A binder to this site on a DUF6265 domain-containing protein from Sphingomonadaceae faces mixed chemistry: acidic and basic side chains lie close together, among prolines, aromatic rings and exposed loop backbone. Every structure and outcome here is computed, and none has been tested by experiment.

Target sequence: MKRAAAACAVLLAATAAAPAPRSLDDLSWMTGHWLECTPRGEAMETWSDARGGVMLGFSKSIRGTRTDWELARIEPRPEGIVFATSPKGQPAATFAAVSITTGEALFEARDHDFPQRVIYRRDGDRLTGRIEGTIAGKPRAVEWHYRRAAPGEACPAAASQ

Starting antibody Fv: VH: EVQLVQSGAEVKKPGESLKISCKGSGYTSPNTIFAWVRQMPGKGLEWMGMIDLYDSDTRYSPSFQGQVTISADKSITTAYLQWSSLKASDTAMYYCARNRPSGGQALAYWGQGTLVTVSS VL: DIVMTQTPLSSPVTLGQPASISCRSSQSLEREYIGTYLSWLQQRPGQPPRLLIYKASNRVSGVPDRFSGSGAGTDFTLKISRVEAEDVGVYYCMQDLELPYTFGGGTKVEIK

The prefixes H: and L: mark the binder's heavy and light chains, target residues carry no prefix, and numbering is sequential along each chain. Each variant is built on the template, the best design so far, and compared with it.

How would you describe the impact of H:N31L on binding?

Prediction: Strongly negative, most likely. In CDR-H1, H:N31 rests against A93 and T94 and hydrogen-bonds to both the backbone and side chain of T94. Leucine's side chain cannot make those bonds, which may explain the loss, though the variant cannot be placed reliably on the target. The starting design remains the template.

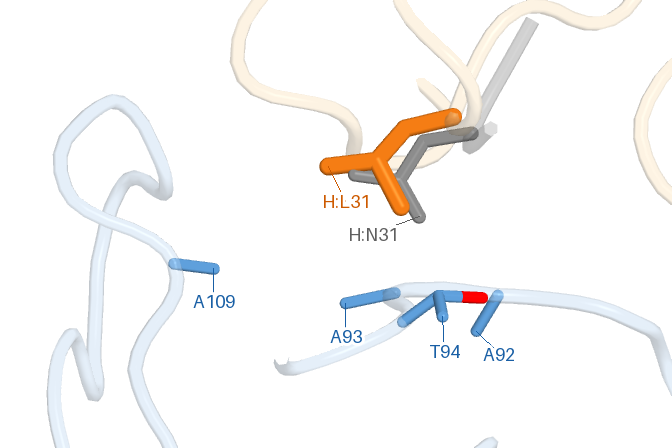
H:N31L is overlaid on the template's pose near A93 and T94, with the old side chain gray, the new one orange and target residues blue. These views use one predicted model apiece and draw its polar contacts as dashes; only those that persist from model to model count as bonds in the text.

True or false: with L:E32I, the binder no longer binds as well as the template.

Prediction: False; it is expected to bind better. The CDR-L1 glutamate forms a salt bridge with R63 but sits close to the like charge of D68. Isoleucine lies against S61, R63, R66 and D68, and its backbone hydrogen-bonds to D68. Better packing and relief from repulsion probably outweigh the lost salt bridge. This variant becomes the template.

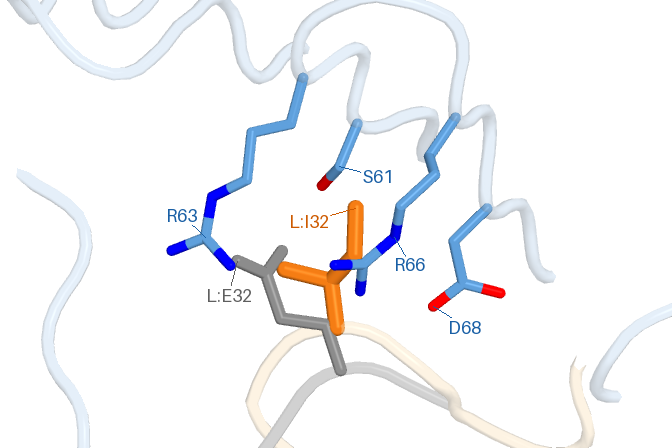
L:E32I is shown with S61, R63, R66 and D68.

Can you tell me whether H:D52L, H:R100G, L:V60A and L:E98L together affect binding?

Prediction: They seem to: modelled binding improves. In CDR-L3, L:L98 replaces a salt bridge to K88 with packing against it. In CDR-H3, H:G100 gives up the arginine's hydrogen bond to the D111 backbone, while H:Y27 and H:S29 pick up contacts with D111. The swap H:D52L, in CDR-H2, trades one glancing contact for another, and L:V60A, in CDR-L2, makes no lasting contact. No single swap can take the credit, and all four carry forward.

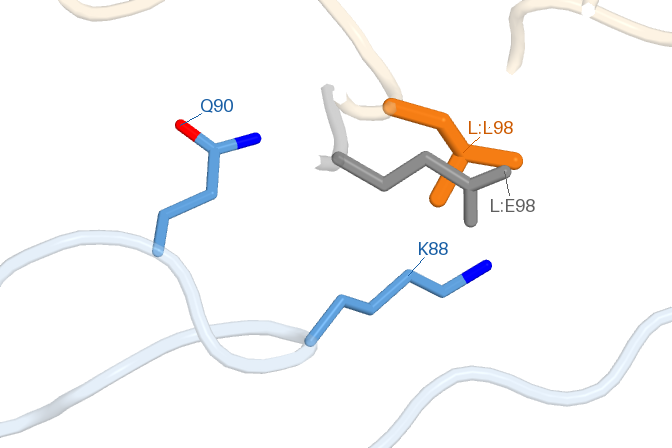
L:E98L is shown with K88 and Q90.

Before I put L:I34Y on the order sheet, tell me: does it hurt binding?

Prediction: No, it is expected to help. This CDR-L1 isoleucine only grazes F114, I131 and R140, whereas tyrosine settles against P115 and I131. Its neighbour L:Y33 also gains a hydrogen bond to W144. The larger ring seems to reach a nonpolar patch that isoleucine cannot cover. The swap joins the template.

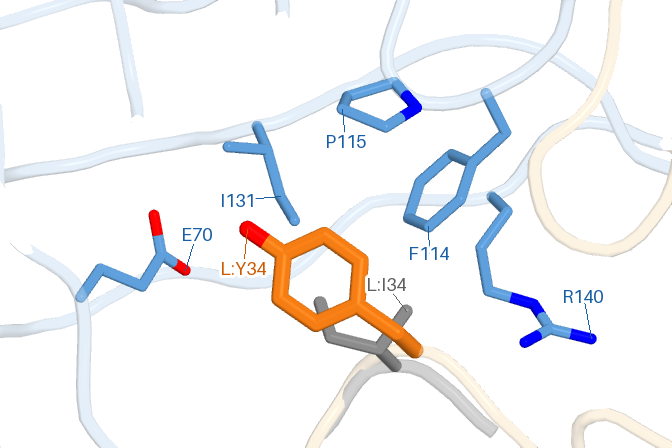
L:I34Y is shown with F114, P115, I131 and R140.

Could you help me understand how H:Y54R, H:P101A, L:R31K and L:Y37H together affect recognition?

Prediction: Recognition suffers badly, and no reliable complex emerges. In the template, H:Y54 engages R77 and E79, H:P101 holds D113, L:R31 forms a salt bridge with E70, and L:Y37 brushes Q90. An arginine beside R77 could be repelled, but the four effects cannot be separated. None is kept.

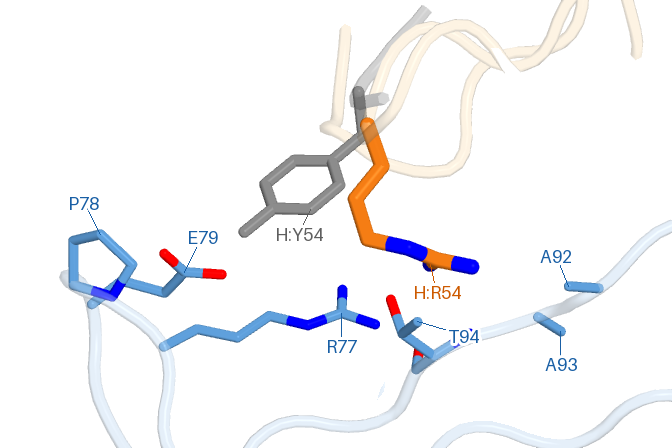
H:Y54R is overlaid on the template's pose near R77, P78 and E79.

How would you describe the impact of L:Y54K on binding?

Prediction: Negative, most likely. This framework tyrosine just reaches A136, and lysine only skims D113, so direct contacts explain little. The cost may be indirect, since H:P101 loses its hold on D113 and H:N31 its hydrogen bond to H112. The tyrosine stays.

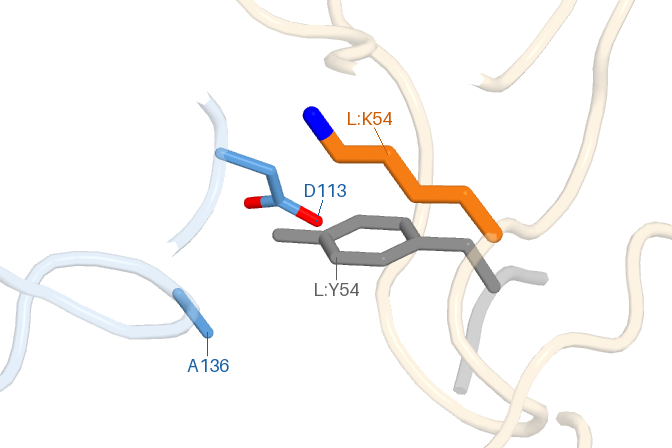
L:Y54K is shown with D113 and A136.

True or false: with H:G103H, the binder no longer binds as well as the template.

Prediction: False; it is expected to bind about as well. Histidine turns a faint CDR-H3 contact with F114 into packing. Elsewhere, H:R59 gains contacts with G89 and P91 as L:L99 lets go of G89 and H:I33 of P91, so the changes may cancel. The template is unchanged.

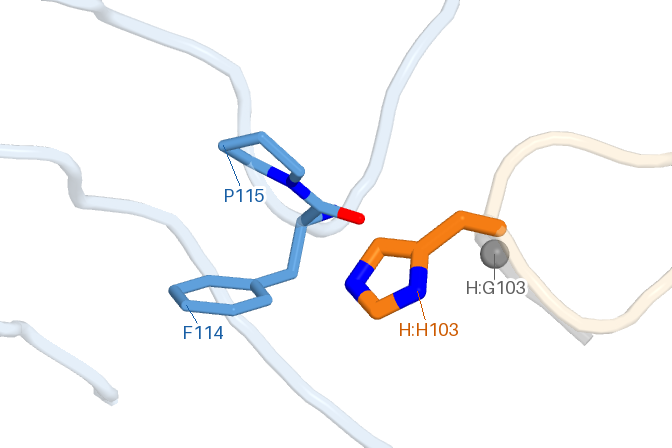
H:G103H is shown with F114 and P115.

Can you tell me whether L:I32E affects binding?

Prediction: It seems to: modelled binding weakens sharply. The restored glutamate forms salt bridges with R40 and R63 and a hydrogen bond with S61, but it packs less broadly and again puts negative charge beside D68. L:Y33 also loses its bond to W144. Salt bridges apparently cannot make up for these costs, and isoleucine stays.

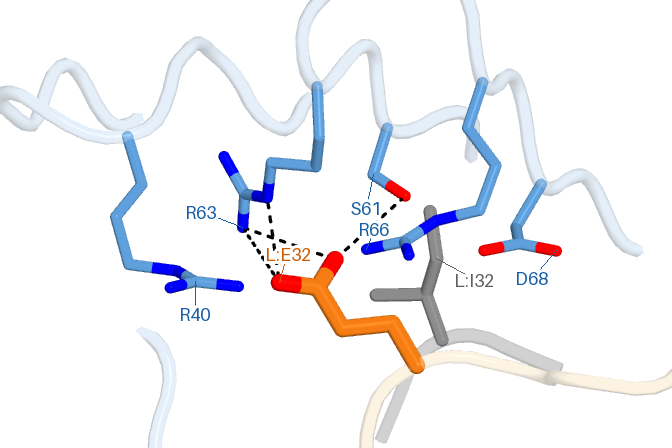
L:I32E is shown with R40, S61, R63, R66 and D68.

Before I order H:P101K, tell me: does it hurt binding?

Prediction: No, it is essentially neutral. Lysine keeps this CDR-H3 position's backbone-to-backbone hydrogen bond with D113 and extends its packing to D111 and H112. The wider contact brings no clear gain, suggesting that the backbone matters more here than the side chain. The template keeps proline.

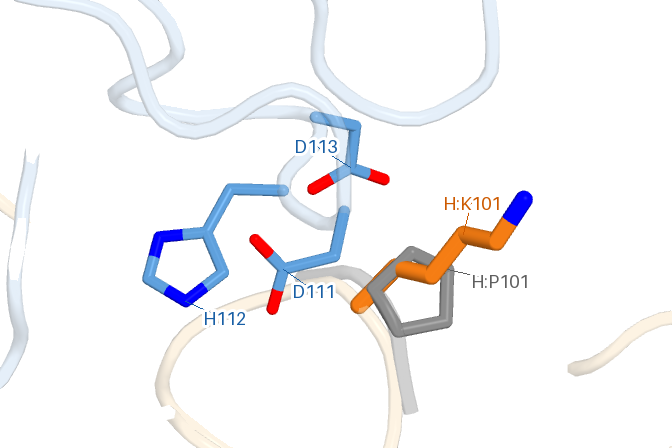
H:P101K is shown with D111, H112 and D113.

Could you help me understand the effect of L:Y33W on recognition?

Prediction: Recognition looks essentially the same. Both rings lie against V142 and W144. Tryptophan trades the hydrogen bond to W144 for one to S61, adds packing with S61 and R63, and bonds through its backbone to R140. Either aromatic seems to suit this patch of strands, and tyrosine stays.

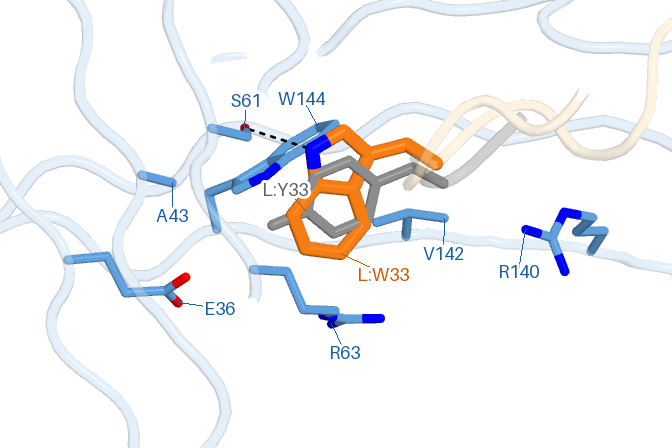
L:Y33W is shown with S61, R63, R140, V142 and W144.

How would you describe the impact of L:L99W on binding?

Prediction: Negative, most likely. This CDR-L3 leucine fits along G89, Q90 and P91, with a backbone-to-backbone hydrogen bond to G89. Tryptophan engages only Q90, and nearby L:L97 loses its own bond to that residue. The ring is probably too bulky to let the loops meet as before, and the swap is dropped.

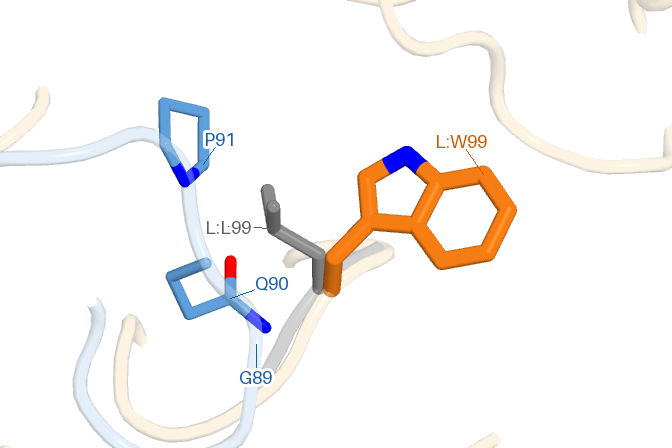
L:L99W is shown with G89, Q90 and P91.

True or false: with L:L99V, the binder no longer binds as well as the template.

Prediction: False; computed binding is about equal. Valine gives up packing with Q90 and P91 but preserves both the contact and the backbone bond with G89. Set beside the tryptophan variant, this points to G89 as the partner that matters. Leucine remains in the template.

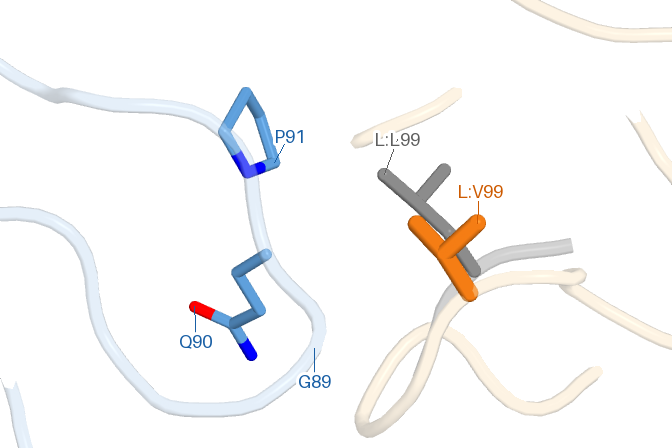
L:L99V is shown with G89, Q90 and P91.

Can you tell me whether H:Y54D affects binding?

Prediction: It seems to: modelled binding weakens. The CDR-H2 tyrosine leans on R77 and hydrogen-bonds to E79, while aspartate holds no stable contact. It is probably too short to do the ring's job, and E79 may repel it. The swap is not kept.

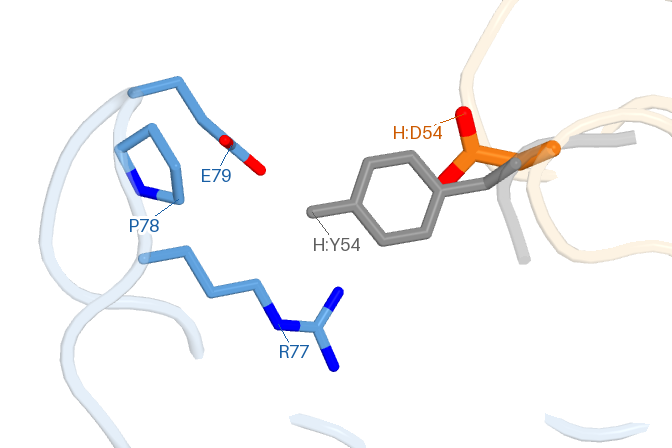
H:Y54D is shown with R77, P78 and E79.

Before H:P30N goes on the order sheet, does it hurt binding?

Prediction: No, it makes little difference. The CDR-H1 proline has no lasting contact with the target, and asparagine adds a hydrogen bond to E79. That bond may merely replace ones both groups would make with water. The template stands.

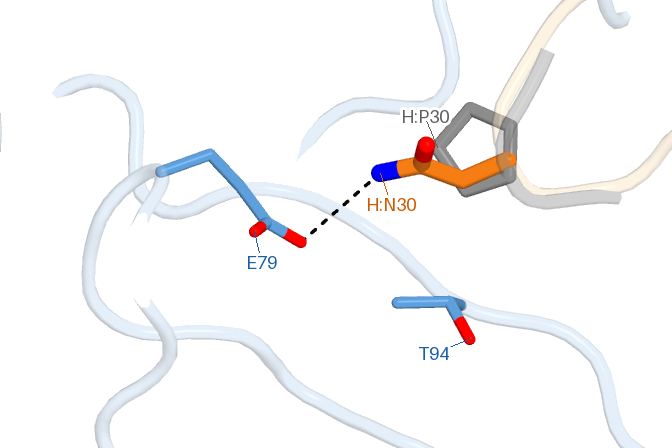
H:P30N is shown with E79 and T94.

Could you explain what H:P101L, L:I32V, L:Y37H and L:L99G together do to recognition?

Prediction: Recognition suffers greatly, and the variant finds no dependable position on the target. Valine and glycine may thin the packing around R63 and G89, while leucine alters the residue facing D113. L:Y37H appears in both combinations that collapse, which makes it suspect despite the tyrosine's slight contact with Q90, but it is never tested alone. All four swaps are discarded.

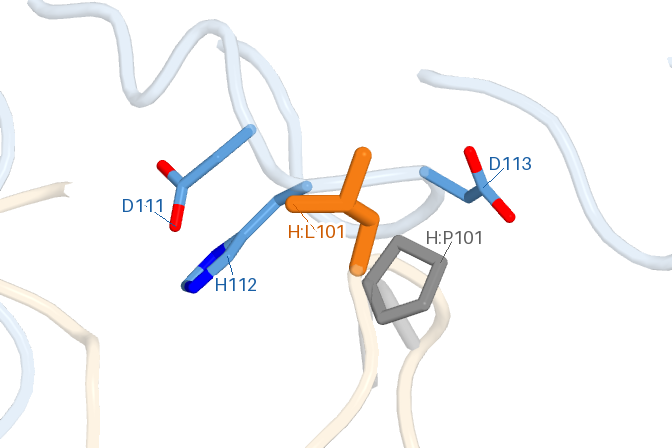
H:P101L is overlaid on the template's pose near D111, H112 and D113.

How would you describe the impact of L:E30Q on binding?

Prediction: Negligible, most likely. The CDR-L1 glutamate rests against R66, and glutamine loosens that contact, while L:R31 gains a salt bridge to D68. Negative charge seems dispensable at this position. The template is retained.

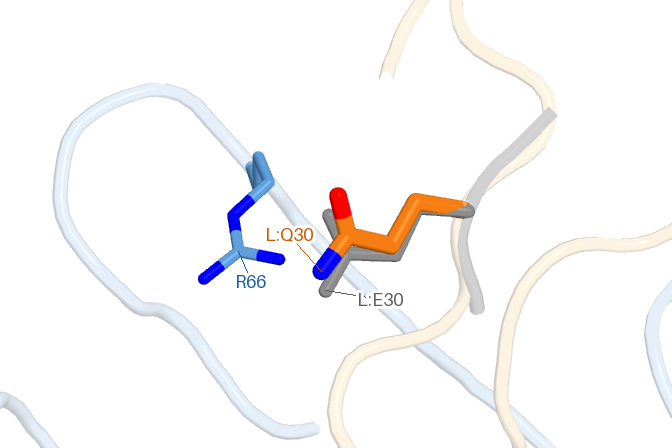
L:E30Q is shown with R66.

The best design overall carries H:D52L, H:R100G, L:E32I, L:I34Y, L:V60A and L:E98L. It is predicted to bind far better than the start, through a confidently modelled interface.

Final sequence: VH: EVQLVQSGAEVKKPGESLKISCKGSGYTSPNTIFAWVRQMPGKGLEWMGMILLYDSDTRYSPSFQGQVTISADKSITTAYLQWSSLKASDTAMYYCARNGPSGGQALAYWGQGTLVTVSS VL: DIVMTQTPLSSPVTLGQPASISCRSSQSLERIYYGTYLSWLQQRPGQPPRLLIYKASNRASGVPDRFSGSGAGTDFTLKISRVEAEDVGVYYCMQDLLLPYTFGGGTKVEIK

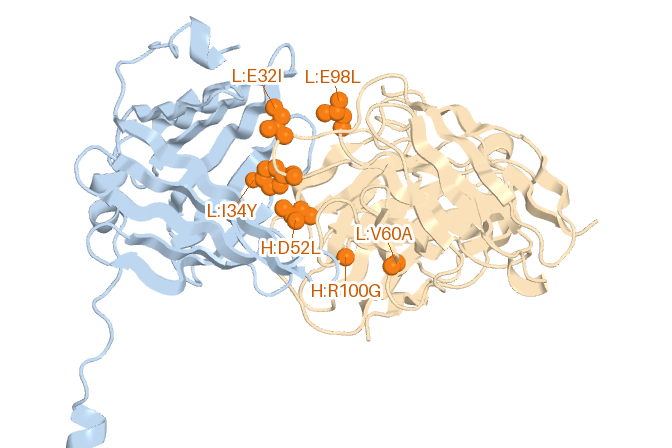
The whole final complex is shown with the target pale blue, the binder pale orange and side chains that differ from the start as orange spheres.

What does this target want from a binder?

The predictions favor uncharged packing in CDR-L1: isoleucine at L:32 between R63 and D68, an aromatic at L:33 against V142 and W144, and tyrosine at L:34 reaching P115 and I131. Beside them, L:R31 supplies a salt bridge to E70. Backbone hydrogen bonds secure two target loops, with leucine or valine at L:99 facing G89 and proline or lysine at H:101 facing D113. The heavy chain also does best with asparagine at H:31 bonding to T94 and tyrosine at H:54 spanning R77 and E79.

The predictions disfavor glutamate at L:32, aspartate at H:54, leucine at H:31, tryptophan at L:99 and lysine at framework position L:54, and they suggest caution with L:Y37H. Extra contacts alone, as at H:30 and H:103, bring no clear predicted gain.